A glutamine on a strand of the target, a phage protein, was the most distinctive residue of this site. The starting antibody Fv held it with its third light-chain loop, while the heavy chain reached along the same strand and onto a helix. All structures and binding outcomes here are computational predictions, not measurements.

Target sequence: MLAEQAKRLARINRAALLKSKKKTYKYVKKRIVSSVEIGGSFVQFNRDEISYEAIKAIYKEGYTLQLSNEYGTTILTVIWE

Starting Fv: VH: EVQLQQSGPELVKPGASVKMSCKASGYGSTNQEMHWVKQKPGQGLEWIGYIIIEFGIIKYNEKFKGKATLTSDKSSSTAYMELSSLTSEDSAVYYCARDNDEEYWGQGTLVTVSA VL: DIVMTQSPATLSVTPGDRVSLSCRASQSIKNKVHWYRQKSHESPRLLIKYASTLESGIPSRFSGSGSGSDFTLSINSVEPEDVGVYYCQNDYFALYTFGSGTKLEIK

This is the structural model for those sequences.
């Protein structure tokens, strides 16, 4: 691979990573399942990292959703029970 | 700077319903919890529930399920609370308030239920 | 449900006194407690968030402490303007219940 090709590909990949910064429903459900498997009752996320659609979908499934501002960061807490 | 402006006082009859509003103005996020709090004359604060205007996500205090209904209008940054089947026990000042990171309270809406 | 129990119900003090207001949760809530003061005919005002973090613009004579289920609001040297009702509130598990309040009076 030529150095110019590596430079161009790295720049393209950085741009793609920036576009894909929001986490989706699948990610949130995976975190919930992992927590349930160890007897947990909630999971927390940086609100800004979770897509609008994922939040709405989780709410529709009957989870309690809390937004809190903790030291300048908005925290999404997904609660069951 | 965010300000919360609540609708004016209401004088209503037992058995009726009342709907009040809380409008957020200034630069602020609808991505925060908007809480409703009841205070009867000379008494303490009682949490009713919250709505997150951005999503229409709602959580009620169990005591107020069936009594209070929370709604919102995202385009106007306004939260609403409707109280149904009013009795004298519903006579109170009702506050809206944002979460506790940069706290804002409305001026309160007085509801008087009188025959 | 989480019950927040405040004591005393009323506290009568002299300006300059150091005072402590108690708030107890019916179960462990970590540091998820906030303190408010309500002056007569006013909306409540946040003083302390997350047990011990002083809100911007609140005088340094106010402080908060505690963790788990027992919390304290302290006023190092009470001033006449501190008259009002003090409420604690939990926010653990999205249950934002208030305590019954402590009325602070000046003799």
């Amino acid at each position: 691979m030529l150095a110019e090709q590596a430079k161009r590909l790295a720049r393209i990949n950085r741009a793609a990573l920036l576009k894909s910064k929001k986490k989706t429903y699948k990610y949130v459900k995976k975190r919930i399942v992992s927590s349930v498997e160890i007897g947990g009752s909630f999971v927390q996320f940086n609100r800004d990292e979770i897509s609008y659609e994922a939040i709405k979908a989780i709410y529709k499934e009957g989870y309690t959703l809390q937004l809190s501002n903790e030291y300048g960061t908005t925290i999404l807490t997904v609660i069951w029970e | 700077e965010v300000q919360l402006q609540q609708s004016g006082p209401e004088l209503v009859k037992p058995g009726a319903s009342v709907k009040m509003s809380c409008k957020a103005s200034g630069y602020g996020s609808t991505n925060q919890e908007m809480h409703w709090v009841k205070q009867k004359p000379g008494q303490g604060l009682e949490w009713i529930g919250y709505i997150i205007i951005e999503f229409g996500i709602i959580k009620y205090n169990e005591k107020f399920k069936g009594k209070a209904t929370l709604t919102s209008d995202k385009s106007s940054s306004t939260a609403y609370m409707e109280l149904s089947s009013l009795t004298s026990e519903d006579s109170a000042v009702y506050y809206c308030a944002r979460d506790n990171d940069e706290e804002y309270w409305g001026q309160g809406t007085l509801v008087t239920v009188s025959a | 449900d989480i019950v927040m129990t405040q004591s005393p119900a009323t506290l009568s003090v002299t300006p300059g006194d150091r005072v402590s207001l108690s708030c107890r949760a019916s179960q462990s809530i970590k540091n998820k407690v906030h303190w408010y003061r309500q002056k007569s005919h006013e909306s409540p005002r946040l003083l302390i968030k997350y047990a011990s973090t002083l809100e911007s613009g609140i005088p340094s004579r106010f402080s908060g402490s505690g963790s788990g289920s027992d919390f304290t609001l302290s006023i190092n040297s009470v001033e006449p303007e501190d008259v009002g009702v003090y409420y604690c509130q939990n926010d653990y598990f999205a249950l934002y219940t208030f305590g019954s309040g402590t009325k602070l009076e000046i003799k």

HC and LC mark the antibody's heavy and light chains, numbered sequentially along each chain. Each mutant was built on the best design so far and compared with it.

## Mutant 1

With LC Asp91Leu + Ala94Ser, the modelled interface deteriorated. In CDR-L3, Leu91 kept the backbone hydrogen bond that Asp91 had made to target Gln66, the central glutamine. Ala94 had rested against Gln66, whereas Ser94 only grazed it and target Thr64, Leu65 and Ile79. Looser packing may have been the cost, but the two mutations were not separated.

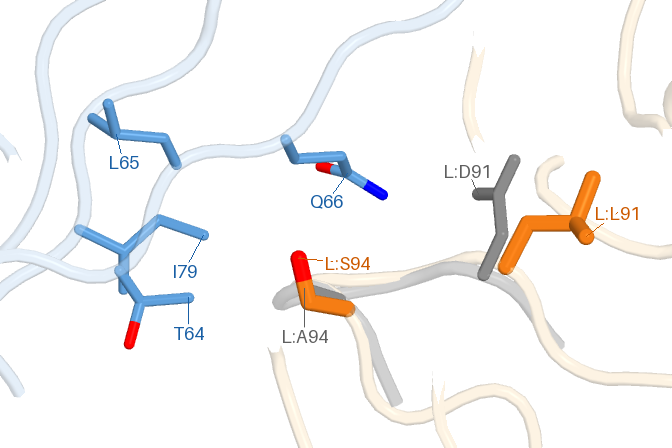
LC Asp91Leu + Ala94Ser near target Thr64, Leu65, Gln66 and Ile79, with old side chains gray, new ones orange and target residues blue. The close-ups each come from a single predicted structure, whose polar contacts are dashed; the text counts only contacts that most of the models share.

## Mutant 2

LC Phe93Val + Tyr96Ser was predicted to be strongly deleterious. Phe93 had covered target Phe42 and Ile79, a hydrophobic patch on the strands, and Tyr96 had both leaned on and hydrogen-bonded to target Gln66. The mutant could not be placed reliably. Shrinking both rings probably removed too much of CDR-L3's contact surface.

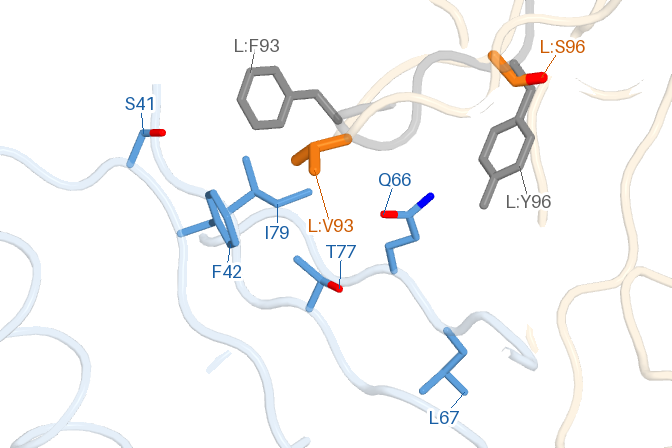
LC Phe93Val + Tyr96Ser, overlaid on the earlier pose, near target Phe42, Gln66 and Ile79.

## Mutant 3

Predicted binding was weaker for HC Tyr50Ser + LC Tyr50His. These CDR2 tyrosines had hydrogen-bonded to the target backbone, the HC one at Leu65 and the LC one at Asn69. Ser50 made no lasting contact, and His50 kept only the packing against target Glu70.

HC Glu33, Ile57 and Ile58 also lost contacts. A new salt bridge from HC Glu54 to target Arg47 and a hydrogen bond from HC Lys59 to the target Leu65 backbone apparently did not compensate.

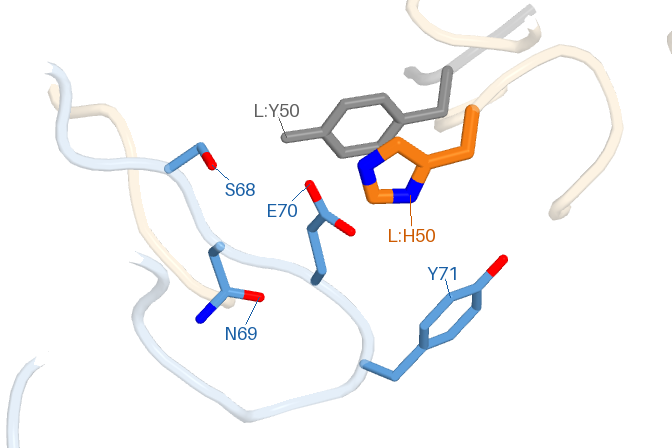
LC Tyr50His beside target Ser68, Asn69, Glu70 and Tyr71.

## Mutant 4

HC Phe55Thr made predicted binding much weaker. The CDR-H2 phenylalanine had lain against Tyr52 and Ile55 on the target helix, and with threonine no dependable binding pose emerged. A short, partly polar side chain presumably could not cover that hydrophobic surface.

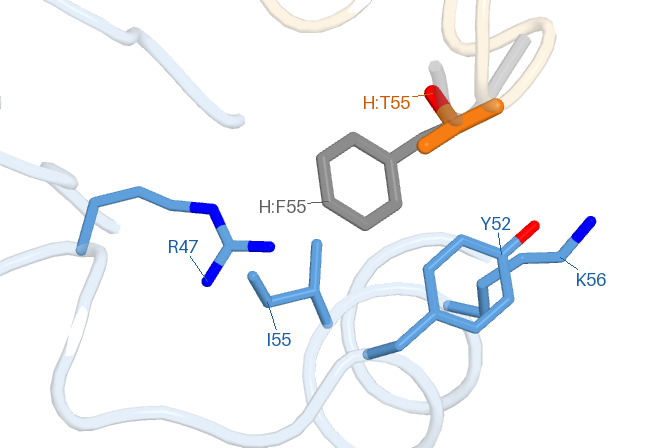
HC Phe55Thr, overlaid on the earlier pose, near target Tyr52 and Ile55.

## Mutant 5

The modelled interface deteriorated sharply with HC Phe55Ala + LC Tyr50His. The position of the antibody became uncertain once it lacked both the ring against target Tyr52 and Ile55 and the tyrosine at target Asn69 and Glu70. Given the threonine result, losing the HC ring might have been enough, although the histidine could have contributed.

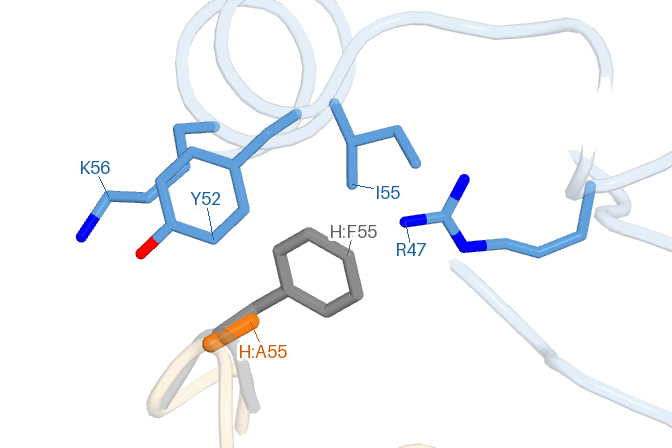
HC Phe55Ala, overlaid on the earlier pose, near target Tyr52 and Ile55.

## Mutant 6

LC Asp91Asn was predicted to be beneficial and was carried forward. Both residues hydrogen-bonded to target Gln66 through their backbone, so the contacts did not explain the gain. Asparagine keeps aspartate's shape and polarity without its charge, which may be easier to accommodate at an interface. Leucine had also removed the charge, but it is nonpolar and had come with a second mutation.

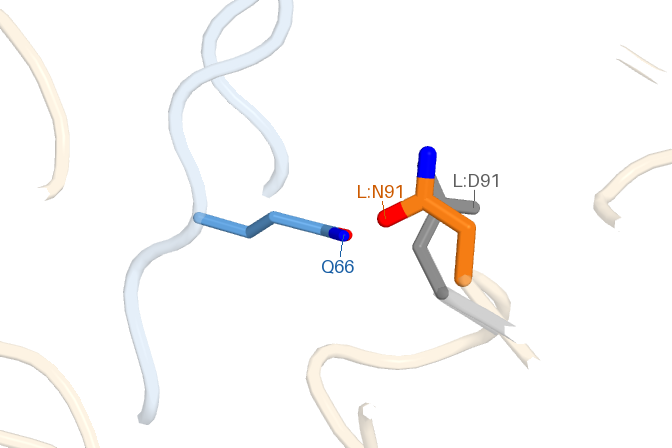
LC Asp91Asn beside target Gln66.

## Mutant 7

For HC Glu33Asp, predicted binding fell steeply. Like the glutamate, this CDR-H1 aspartate touched target Leu67 and hydrogen-bonded to its backbone. Elsewhere, HC Phe55 gained contact with Leu67, but HC Glu54 lost its hold on target Tyr52, and HC Asp101 lost a hydrogen bond to target Asn69. Making the same bond with a side chain one carbon shorter may have pulled the surrounding loops out of place.

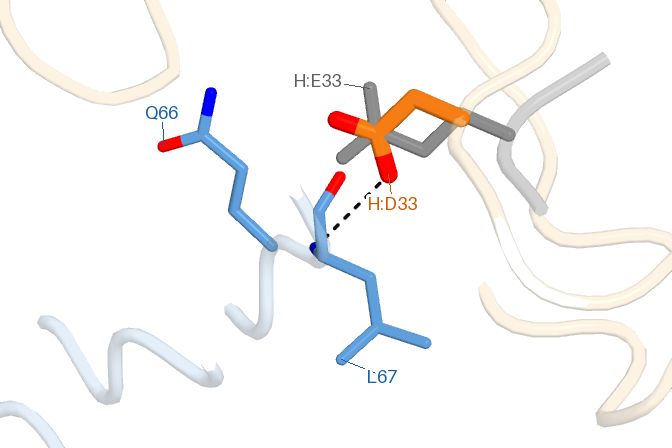
HC Glu33Asp beside target Gln66 and Leu67.

## Mutant 8

HC Ile57Val was predicted to be neutral and was not kept. Valine sat against target Tyr59 and Leu65, between helix and strand, as isoleucine had. This CDR-H2 position seemed able to spare a carbon while staying branched and hydrophobic.

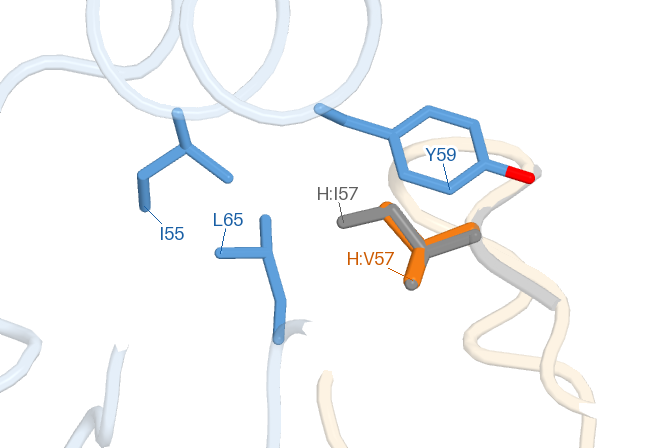
HC Ile57Val near target Ile55, Tyr59 and Leu65.

## Mutant 9

HC Tyr50Trp led to a large deterioration of the modelled interface. The tyrosine had hydrogen-bonded to the backbone of target Leu65, while the tryptophan mutant had no trustworthy pose. An indole is bulkier and carries its hydrogen-bond donor in a different place, so being aromatic was probably not sufficient here.

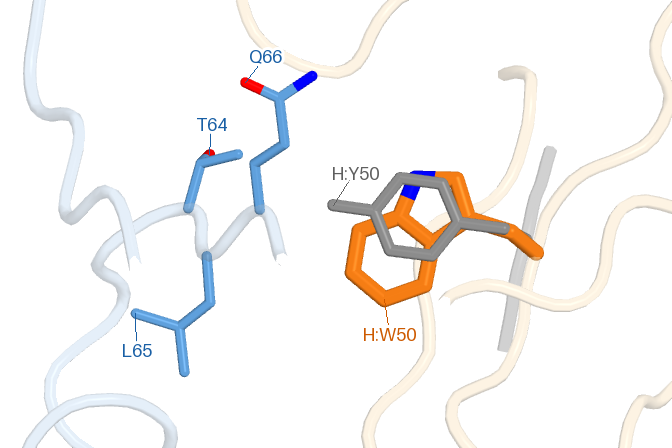
HC Tyr50Trp near target Thr64, Leu65 and Gln66.

## Mutant 10

Predicted binding was about the same with HC Asp101Thr, so the aspartate stayed. In CDR-H3 it had touched and hydrogen-bonded to target Asn69, and threonine made no persistent contact. LC Ala94 gained a backbone hydrogen bond to target Gln66. Either that offset the loss, or the Asn69 contact had been worth little.

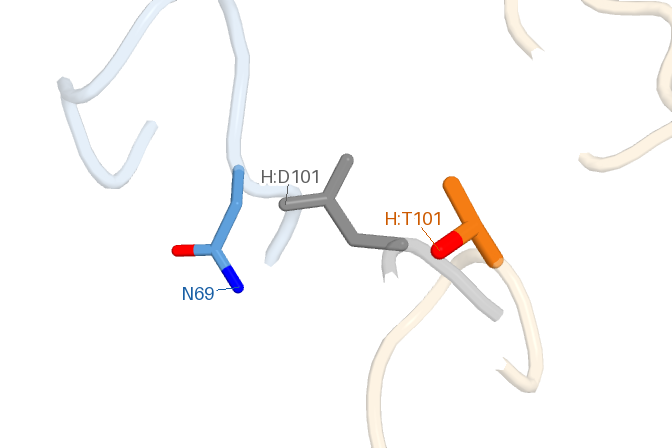
HC Asp101Thr beside target Asn69.

## Mutant 11

LC Asn31Ser left the modelled interface essentially unchanged and was not adopted. This CDR-L1 asparagine had only brushed Tyr71 in a target loop, and serine had no steady partner. Such a peripheral contact probably offered little to lose.

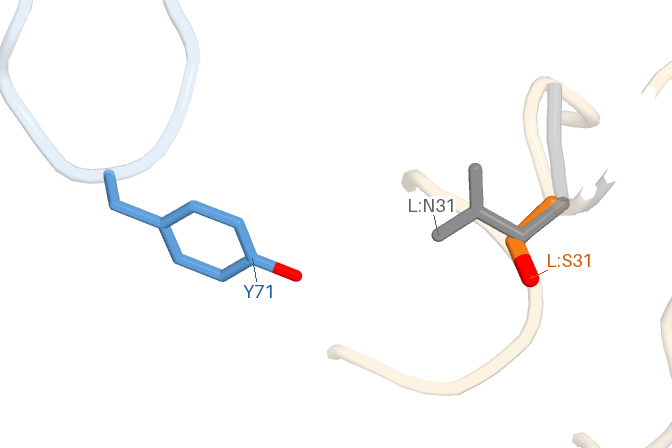
LC Asn31Ser near target Tyr71.

## Mutant 12

With HC Phe55Tyr, the modelled interface improved, and this became the best design so far. Tyrosine preserved the ring contact with target Tyr52 and Ile55. New hydrogen bonds ran from the HC Asn31 backbone to target Arg47, from HC Gln32 to target Asn69, and from the LC Ala94 backbone to target Gln66, while HC Asp101 lost its bond to Asn69. The added hydroxyl had no evident partner, so the benefit may have come from a small shift in how the antibody sat.

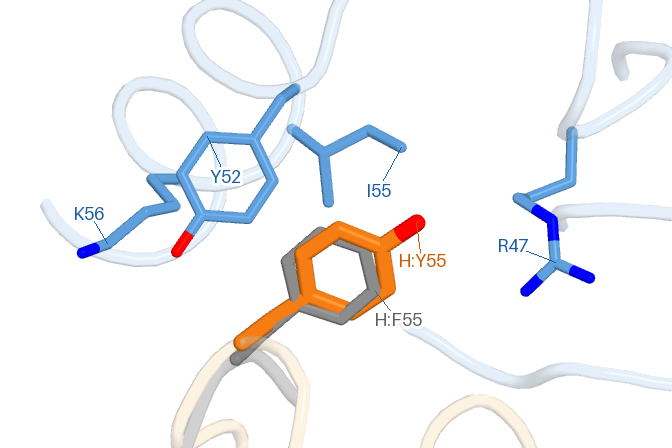
HC Phe55Tyr near target Arg47, Tyr52, Ile55 and Lys56.

## Mutant 13

HC Tyr50Val + Lys59Val gave far weaker predicted binding. Tyr50 had bonded to the target Leu65 backbone, and Lys59 had lain against neighbouring target Thr64. No convincing pose was found with the valines, which are short and have no side-chain hydrogen-bonding group. Every replacement of HC Tyr50 had fared poorly, though a role for Lys59 could not be excluded.

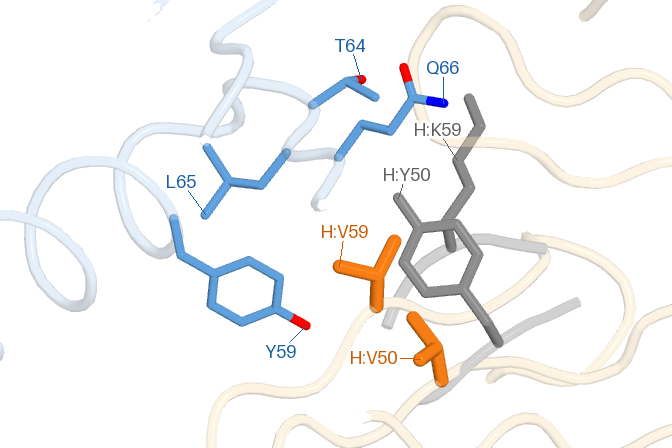
HC Tyr50Val + Lys59Val near target Tyr59, Thr64, Leu65 and Gln66.

## Mutant 14

The pair HC Gln32Ser + LC Phe93Asn was predicted to be highly deleterious. Serine lost the glutamine's hydrogen bonds to target Asn69 and Thr74. Asn93 gave up the packing against target Phe42 and Ile79, merely skimming Ile79 and Gln66. LC Tyr50 gained contact with target Glu70, but HC Glu54 no longer rested on target Tyr52. Either the lost bonds or the uncovered hydrophobic patch could have been responsible.

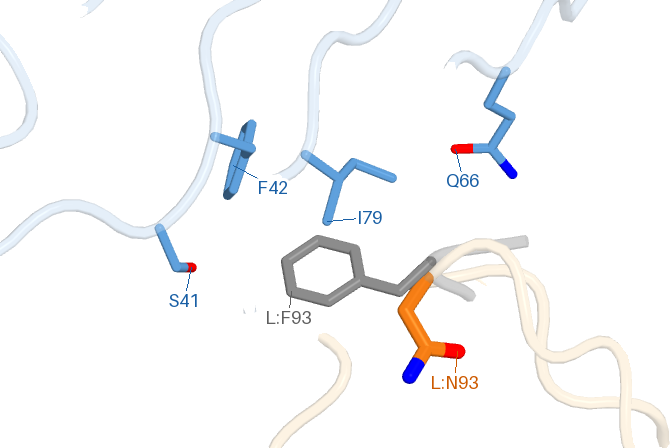
LC Phe93Asn near target Phe42, Gln66 and Ile79.

## Mutant 15

HC Glu33Asp + Tyr55Val greatly weakened predicted binding. The model could not settle on a pose without the glutamate's reach to target Leu67 and the ring against target Tyr52 and Ile55. Aspartate had already been very costly alone, so this mutant said little about valine itself.

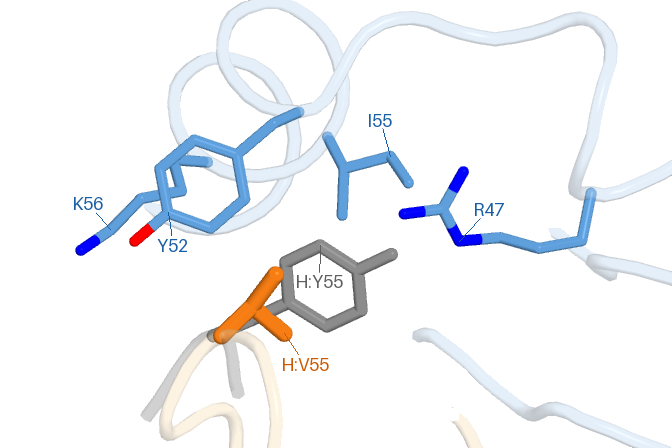
HC Tyr55Val, overlaid on the earlier pose, near target Tyr52 and Ile55.

## Mutant 16

Predicted binding was stronger with HC Met34Leu + LC Phe93Leu, and both mutations were kept. Neither residue at HC 34, in CDR-H1, held a contact with the target. LC Leu93 covered target Phe42 and Ile79 as phenylalanine had, so that contact did not require a ring. Framework HC Lys74 gained a hydrogen bond to target Tyr52, and LC Tyr50 gained packing against target Glu70. The improvement could have come from a better fit at the patch, an indirect effect of HC Leu34, or both.

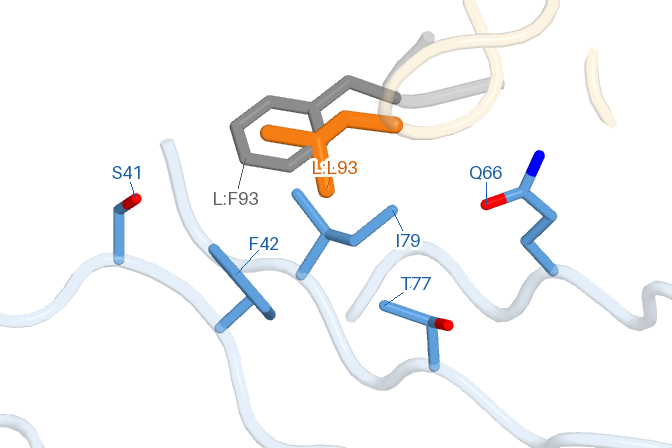
LC Phe93Leu near target Phe42, Thr77 and Ile79.

## Mutant 17

After LC Leu93Asn, the modelled interface deteriorated severely. Asparagine still met target Ile79 but no longer Phe42. Farther away, HC Gln32 lost its bond to target Thr74, and HC Glu54 lost its contacts with target Tyr52. Leucine and asparagine are similar in size, so this single mutation suggested that the patch needs a nonpolar partner.

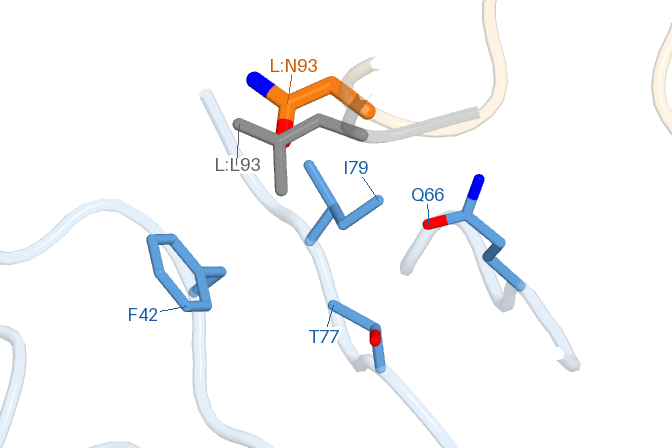
LC Leu93Asn near target Phe42, Thr77 and Ile79.

## What this target wants

The best design overall was mutant 16, carrying HC Met34Leu + Phe55Tyr and LC Asp91Asn + Phe93Leu. Its interface was modelled with confidence, and its predicted binding was far stronger than that of the start.

Final Fv: VH: EVQLQQSGPELVKPGASVKMSCKASGYGSTNQELHWVKQKPGQGLEWIGYIIIEYGIIKYNEKFKGKATLTSDKSSSTAYMELSSLTSEDSAVYYCARDNDEEYWGQGTLVTVSA VL: DIVMTQSPATLSVTPGDRVSLSCRASQSIKNKVHWYRQKSHESPRLLIKYASTLESGIPSRFSGSGSGSDFTLSINSVEPEDVGVYYCQNNYLALYTFGSGTKLEIK

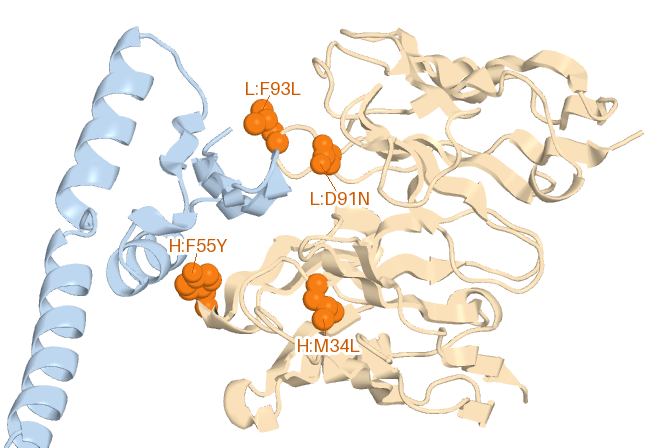
The final complex, with the target pale blue, the antibody pale orange and side chains that differ from the start as orange spheres.

The predictions favored covering two hydrophobic patches. Target Tyr52 and Ile55 suited an aromatic ring at HC 55, with tyrosine ahead of phenylalanine. Target Phe42 and Ile79 suited a sizeable nonpolar residue at LC 93, such as leucine or phenylalanine. Beside the first patch, HC 57 accepted isoleucine or valine against target Tyr59 and Leu65.

Along the target strand, the models favored side chains able to reach its backbone: HC Tyr50 at Leu65, HC Glu33 at Leu67 and LC Tyr50 at Asn69. Target Gln66 was best served by LC Asn91 alongside Ala94 and Tyr96. The support for LC Tyr50, Ala94 and Tyr96 came only from paired mutations. HC 101 and LC 31 looked tolerant of the changes tried.

The predictions argued against small residues at HC 55, asparagine at LC 93, shortening HC Glu33, and replacing HC Tyr50 with either a small residue or tryptophan.